Target, a glutaredoxin-like protein from Agaricomycetes: MGLTLVMAARIPRIPRFTLFSGPNCSLCDIAKGELAKVRKTRSFQLDTINIQDKGQEQWKKKYVYWIPALHLEGKEIAKGRWDAQTVMTALAEWDKKNEQPPAPGTPPTTPQA

Starting design, a 70-residue minibinder: GEEEEEDLRRAPERLRDAVRHADRLIARGDVAWLRKFRRAIGDDLPTEPGVNRRVLRRLHRRVVAALAAQ

Backbone model:
């Protein structure tokens, strides 16, 4: 959403992932470990959606045969079998589109000017 | 057979996509994924009607057979 808000200041963006998972999903736990490897070199926010939760029926329909699945900024970048390399590739592509250098593994800083 | 292929044509894309995913997992011998796939199919079978249930039942049988061959 373009930053007509740029009038306020520079806006550092920390990428936001959404992990789609389910109960008793050891493969989802492995995926969390792969994301932890990425986090050693790159900061990001992570939300997790359990597709079996009430209200998540549309995600269950889409992903029940595919979890773990991963979105970057709302875009599906991986489902089924993926690893840290998959995530790093997606981050590199996201950085090119947003023309941001890769952020180091630093906690988010959101100064508003 | 012919009936199986017709069922796949009638099924929603999400089930055709699931079949392709399972075929890839079988070809790779991905036991951990196949076990999870088997469980998810089994949980869904009682809730799927008609054509969809036939597709899932056949897929379940193939996944079970692939796991037994490992």
């Amino acid at each position: 959403m373009g930053l007509t808000l740029v009038m306020a200041a520079r806006i550092p963006r920390i990428p936001r992932f959404t992990l789609f998972s389910g109960p008793n999903c050891s493969l989802c736990d492995i995926a969390k470990g792969e994301l932890a490897k990425v986090r050693k070199t790159r900061s990001f926010q992570l939300d997790t959606i359990n597709i079996q939760d009430k209200g998540q029926e549309q995600w269950k329909k889409k992903y029940v045969y595919w979890i773990p699945a991963l979105h970057l900024e709302g875009k599906e970048i991986a489902k089924g079998r993926w690893d840290a390399q998959t995530v790093m590739t997606a981050l590199a592509e996201w950085d090119k589109k947003n023309e941001q250098p890769p952020a180091p593994g630093t906690p988010p800083t959101t100064p508003q000017a | 057979g012919e009936e199986e292929e017709e069922d796949l044509r009638r099924a929603p894309e999400r089930l055709r996509d699931a079949v392709r995913h399972a075929d890839r997992l079988i070809a790779r011998g991905d036991v951990a994924w196949l076990r999870k796939f088997r469980r998810a199919i089994g949980d869904d079978l009682p809730t799927e009607p008609g054509v969809n249930r036939r597709v899932l039942r056949r897929l379940h049988r193939r996944v079970v057979a692939a796991l037994a061959a490992q």

The site centres on the target loop running from Val64 to Pro68. The binder's second and third helices pack around Tyr65 and Trp66 of that loop, while binder Asp17 and Asp30 form salt bridges with target Lys79 and Arg81. All structures and binding effects here are computed, not measured.

Trial 1 changes Asp30 to Asn, Trp33 to Thr and Ala40 to Trp, and is predicted to be very harmful. No reliable pose emerges. Asn cannot keep the salt bridge to target Arg81, Thr is too small to cover the Leu27, Trp66 and Ile67 patch as Trp did, and Trp40 may crowd Tyr65. Any of these could be responsible.

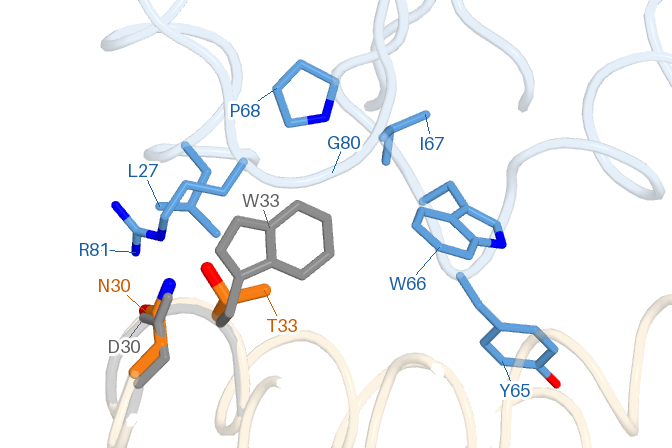
Trp33 to Thr and Asp30 to Asn, laid onto the earlier pose near target Leu27, Trp66 and Arg81, with old side chains gray, new ones orange and target residues blue. Throughout, dashed lines are the polar contacts of just the one model drawn; the text goes by what most predictions agree on, which may be fewer bonds.

Trial 2, Leu56 to Glu in the fourth helix, gives a far poorer predicted binder. Leu packed against target Tyr65, and with Glu the binder cannot be placed with confidence. A charge probably suits this hydrophobic spot badly.

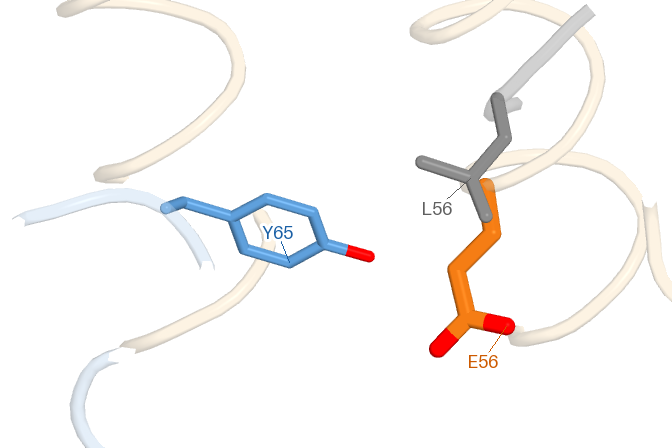
Leu56 to Glu beside target Tyr65.

Trial 3, Gly42 to Glu in the third helix, is predicted to be very helpful, and the variant becomes the incumbent. Neither residue touches the target consistently, and binder Trp33 merely trades contact with Pro68 for Tyr65, so the contacts do not explain the gain. Glu favors helices more than Gly does and may steady this one.

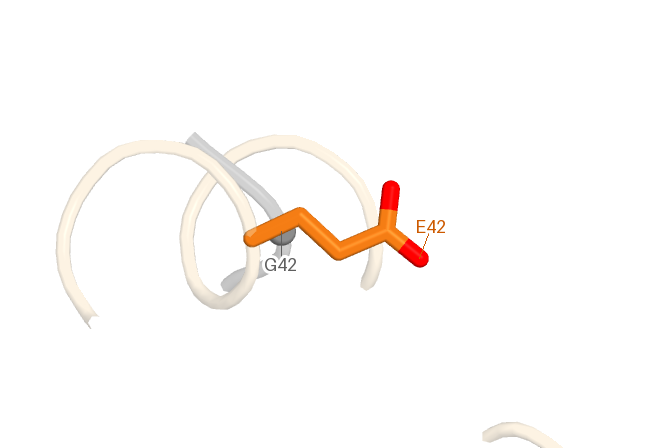
Gly42 to Glu, with no target residue close enough to draw.

Trial 4 combines His21 to Arg, Trp33 to Met and Lys36 to Tyr. This is a far better predicted binder, and all three substitutions join Glu42 in the incumbent. The pose shifts. In the second helix, Arg21 keeps the hydrogen bond His made to the target's Tyr65 backbone, adds one to the Ile67 backbone, and packs on Gly80 and Ala113 as well as Trp66. Met33 covers less than Trp did, resting on Cys25 and Leu27. Tyr36 packs on Cys25, Val64 and Ile67, and bonds to the Val64 backbone where Lys bonded to that of Ile67.

The target's C-terminal tail also joins the interface: binder Arg24 hydrogen-bonds to the Pro111 backbone, and both Arg24 and Leu25 pack on Ala113. This trial alone cannot divide the credit.

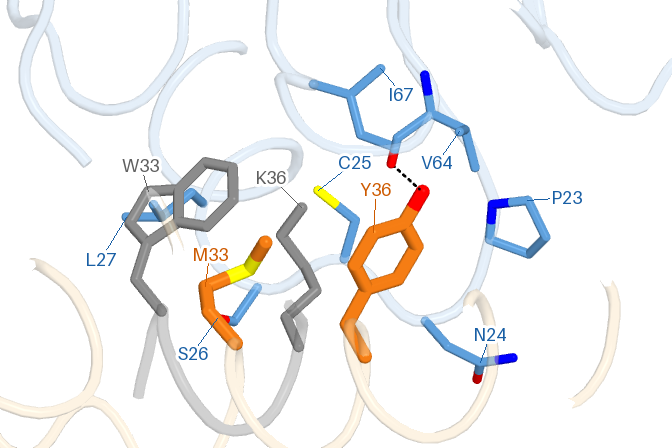
Trp33 to Met and Lys36 to Tyr near target Cys25, Leu27, Val64 and Ile67.

Trial 5 changes Ala18 to Asp, Arg28 to Gln and Asp30 to Gln, together predicted to be strongly harmful. The pose becomes uncertain. Gln28 removes a like charge near target Arg81, but Gln30 gives up the salt bridge there, and Asp18 puts a charge where Ala packed on Tyr65. The last two are plausible causes, though neither is isolated.

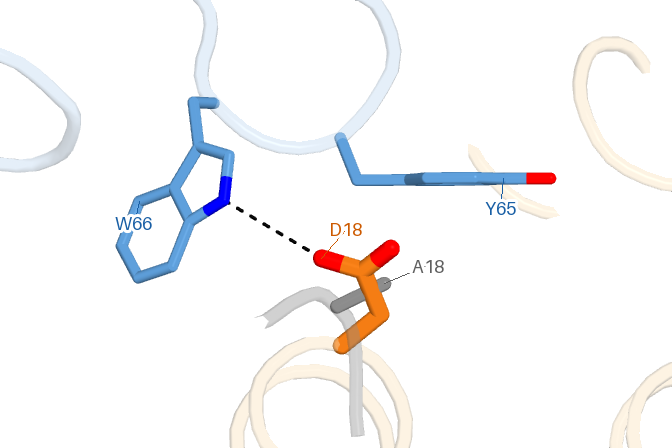
Ala18 to Asp near target Tyr65 and Trp66.

Trial 6, Leu25 to Tyr, yields a much poorer predicted binder. Leu packed on target Ala113, whereas Tyr only grazes Arg81. Binder Arg21 and Arg24 also lose their backbone bonds to Ile67 and Pro111, suggesting that the ring is too bulky beside the tail.

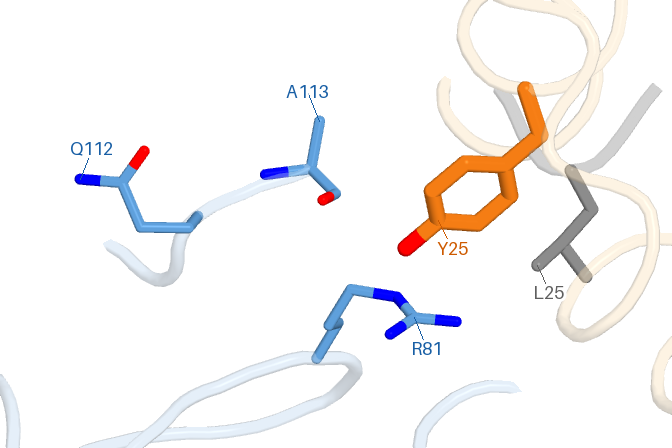
Leu25 to Tyr near target Arg81, Gln112 and Ala113.

Trial 7 returns Arg21 to His and is predicted to be very harmful. His still bonds to the target's Tyr65 backbone and packs on Trp66, but misses Ile67, Gly80 and Ala113, and the tail contacts of binder Arg24 and Leu25 vanish. Arg21 therefore matters in its own right, probably through its reach and multiple hydrogen-bond donors.

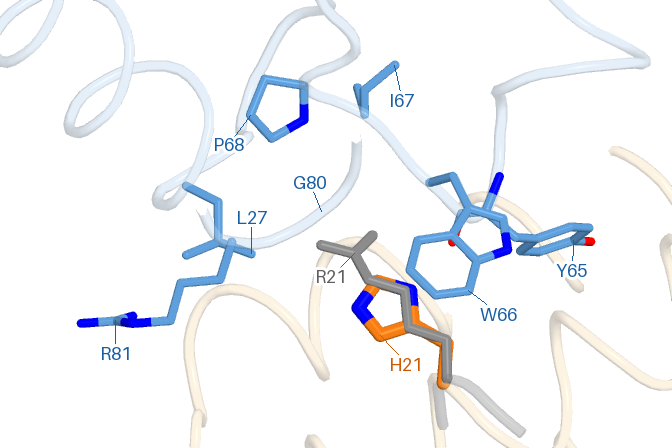
Arg21 to His near target Tyr65, Trp66, Ile67 and Gly80.

Trial 8 changes Arg21 to Lys, Met33 to Ile and Ile41 to Val, giving a far poorer predicted binder with no dependable pose. Lys keeps the charge but lacks the broad guanidinium group that can bridge backbone carbonyls. Branched Ile may fit target Cys25 and Leu27 less well, and Val offers Tyr65 less surface. Their effects cannot be separated.

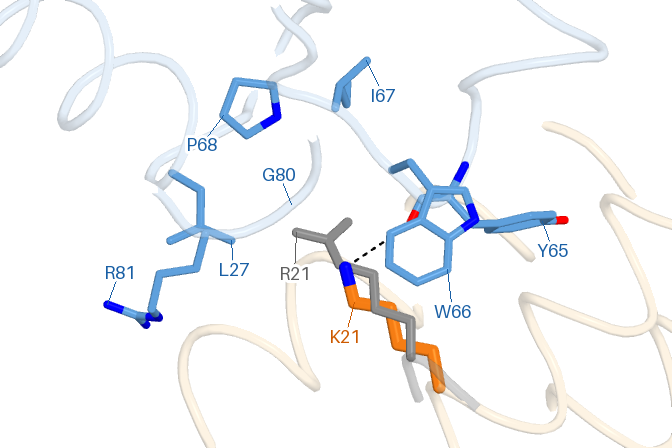
Arg21 to Lys near target Tyr65, Trp66, Ile67 and Gly80.

In trial 9, Leu25 to Gln, Tyr36 to Lys and Leu56 to Glu are predicted to be highly harmful as a set. No convincing complex forms. The substitutions remove a nonpolar partner for target Ala113 and the ring between Cys25, Val64 and Ile67. Leu56 only brushes Tyr65 in the incumbent, but Glu56 sufficed to upset the pose in trial 2.

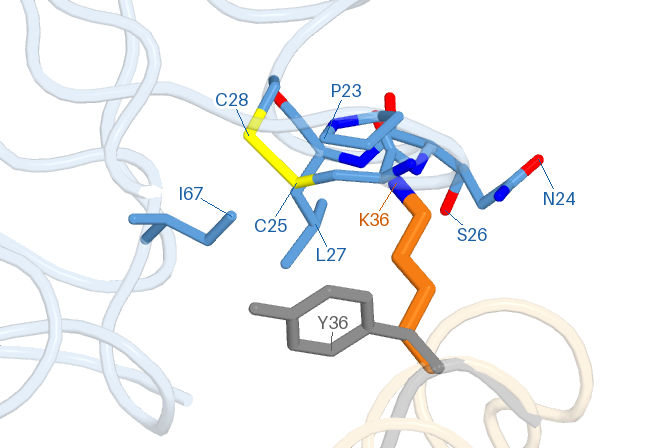
Tyr36 to Lys, laid onto the earlier pose near target Cys25, Leu27 and Ile67.

Trial 10, Ala40 to Glu, is predicted to be harmless, scarcely differing from the incumbent, which stays. Glu keeps Ala's packing and backbone hydrogen bond with target Tyr65, adds packing on Val64, and bonds to Gln52. The cost of partly burying a charge may offset these additions.

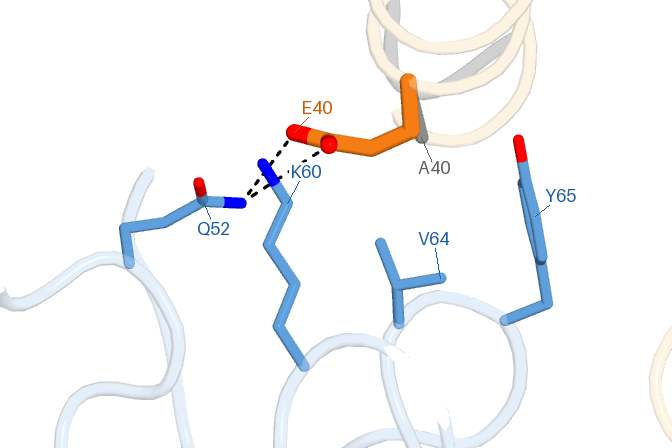
Ala40 to Glu among target Gln52, Lys60, Val64 and Tyr65.

Trial 11 changes Asp17 to Tyr, Arg21 to Ser and Phe37 to His, and the result is a much poorer predicted binder. Tyr17 packs on target Trp66 and Gly80 but forfeits the Lys79 salt bridge. Ser21 makes no lasting contact, and His37 only skims the Tyr65 on which Phe packed. The pose moves and the tail contacts go, with no single cause established.

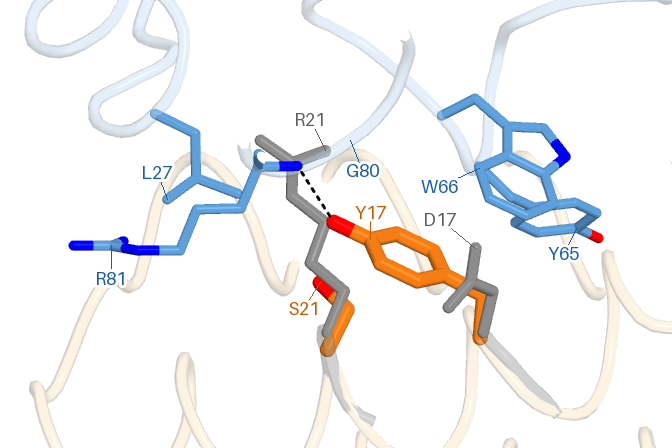
Arg21 to Ser and Asp17 to Tyr near target Tyr65, Trp66 and Gly80, with the old binder laid onto the new pose.

Trial 12, Arg24 to Tyr, is predicted to be very harmful. Arg bonded to the target's Pro111 backbone and packed on Ala113, while Tyr makes only a glancing contact with Arg81. Binder Arg21 and Leu25 lose Ala113 too, so these residues appear to hold the tail jointly.

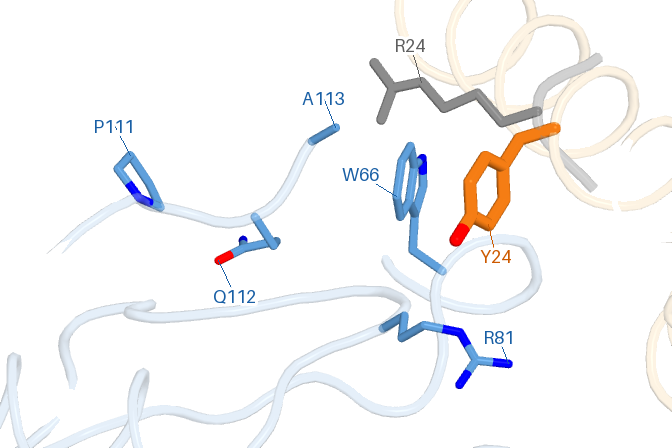
Arg24 to Tyr near target Arg81, Pro111, Gln112 and Ala113.

Trial 13, Phe37 to Trp, produces a far poorer predicted binder. Both rings pack on target Tyr65, so the local contacts leave the result unexplained. Binder Arg21 and Arg24 lose their hold on the tail, perhaps because the larger ring nudges the helices.

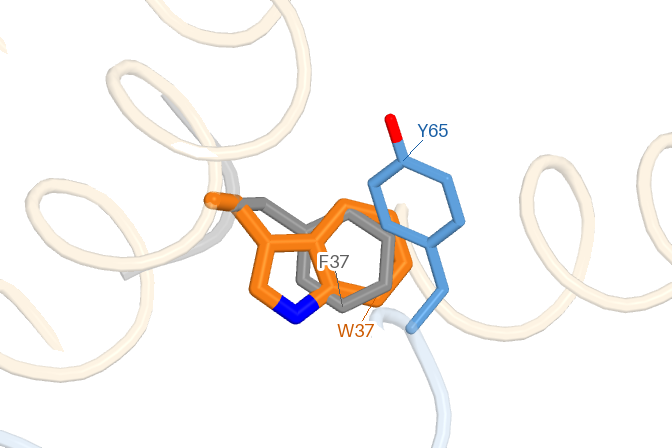
Phe37 to Trp against target Tyr65.

Trial 14, Tyr36 to Phe, is predicted to be harmful, though less so than the other losses so far. Phe still packs on target Cys25 and Ile67 but loses both the packing and the backbone hydrogen bond at Val64. Only the hydroxyl differs, so that bond is probably useful.

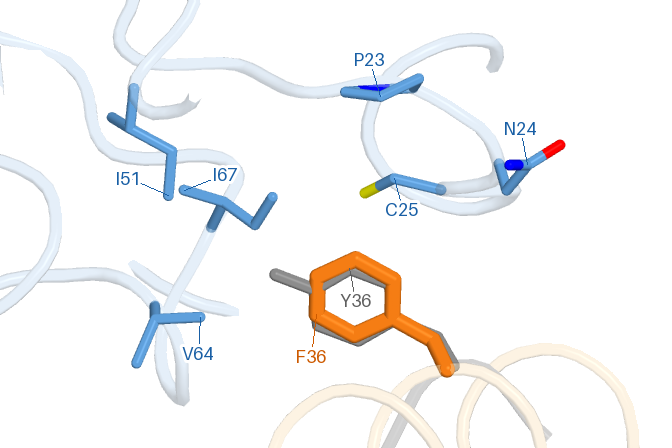
Tyr36 to Phe near target Cys25, Val64 and Ile67.

Trial 15, Tyr36 to Asn, makes a far poorer predicted binder. Asn touches target Leu27 and bonds to the Ile67 backbone, leaving Cys25 and Val64. The pose shifts: binder Met33 gains Gly80 and Arg81, but Asp17 leaves Trp66 and Arg21 loses its Ile67 bond. Comparison with Phe suggests that the ring helps set the orientation.

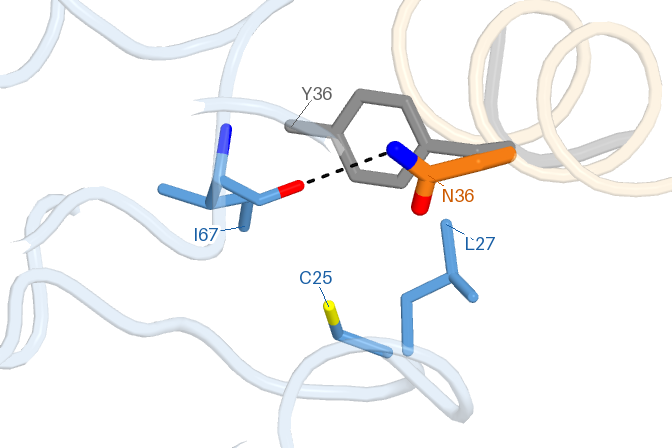
Tyr36 to Asn near target Cys25, Leu27 and Ile67, with the old binder laid onto the new pose.

Trial 16 changes Arg14 to Asp, Arg28 to Glu and Asp44 to Thr, a combination predicted to be strongly harmful. Two like-charge pairings disappear, and Glu28 even forms a salt bridge with target Arg81. However, Asp14 hardly reaches Lys61, where Arg packed, Thr44 loses the hydrogen bond to Tyr65, and tail contacts drop away. Better charge matching seemingly cannot cover those losses.

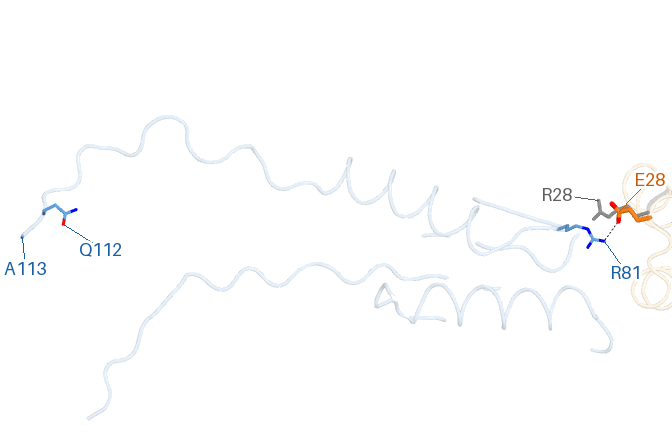
Arg28 to Glu near target Arg81, Gln112 and Ala113.

Trial 17, Arg21 to Ser alone, is predicted to be very harmful. Like His, Ser keeps the target's Tyr65 backbone bond and Trp66 packing but misses Ile67, Gly80 and Ala113. Binder Arg24 abandons the tail for Trp66. The Tyr65 bond by itself appears insufficient.

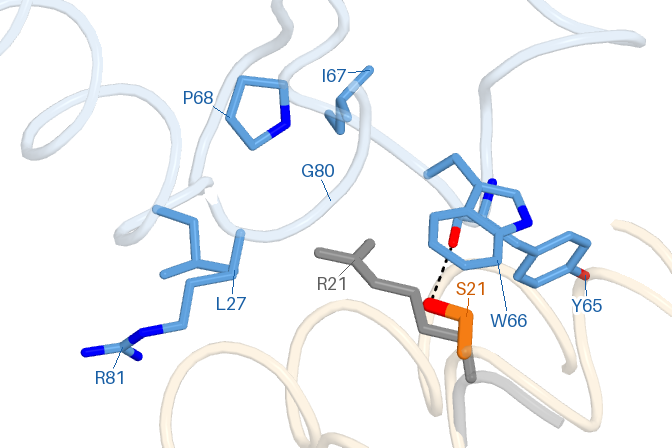
Arg21 to Ser near target Tyr65, Trp66, Ile67 and Gly80.

Trial 18 changes Arg21 to Tyr, Phe37 to Leu and Arg39 to Val, giving a much poorer predicted binder. Tyr21 packs on target Tyr65, Trp66 and Gly80 but makes neither backbone bond, and the tail contacts are lost. Leu37 still meets Tyr65, and Val39 drops a faint contact with Asn24. Losing Arg21 is a likely contributor, given trials 7 and 17.

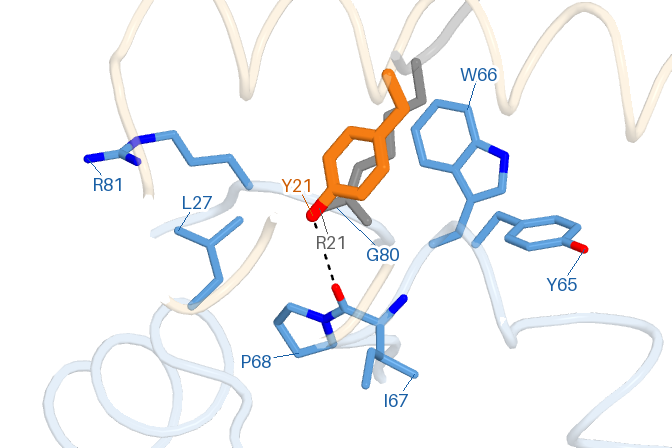
Arg21 to Tyr near target Tyr65, Trp66, Ile67 and Gly80.

The best design is the incumbent from trial 4, carrying Arg21, Met33, Tyr36 and Glu42. It is a far better predicted binder than the start, with a confidently modelled interface.

Final sequence: GEEEEEDLRRAPERLRDAVRRADRLIARGDVAMLRYFRRAIEDDLPTEPGVNRRVLRRLHRRVVAALAAQ

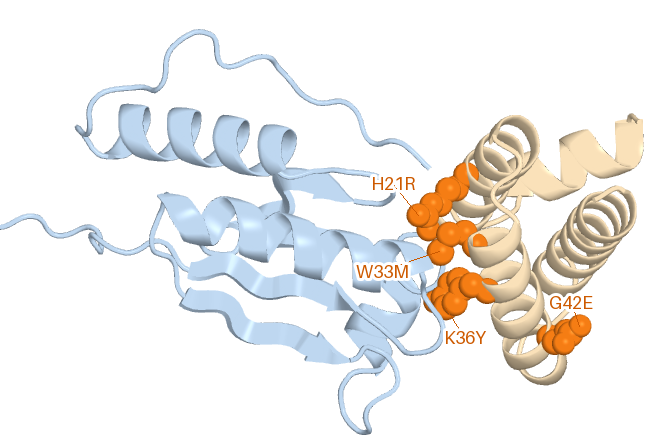
The final complex, with the target pale blue, the binder pale orange and side chains that differ from the start as orange spheres.

The predictions favor a binder that hydrogen-bonds to the backbone of the target's Val64 to Ile67 stretch while enclosing Tyr65. Binder position 21 wants Arg, which reaches both the Tyr65 and Ile67 backbones. Position 36 wants Tyr, with its ring on Cys25 and Ile67 and its hydroxyl toward Val64. Arg24 and Leu25 hold the target's tail, whose contacts disappear in many poorer variants, although such a proline-rich end may be flexible in solution.

Around target Tyr65, the predictions favor Phe at binder position 37 and no acid at 56, while 40 accepts Ala or Glu. Away from the target, Glu is preferred to Gly at 42. Binder Ala18, Met33 and Ile41 supply packing, Asp44 bonds to Tyr65, and Asp17 and Asp30 pair with Lys79 and Arg81, but none of these is tested alone. The substitutions to avoid are those that replace Arg21, strip the ring or hydroxyl from Tyr36, put Tyr at 24 or 25, or enlarge Phe37 to Trp.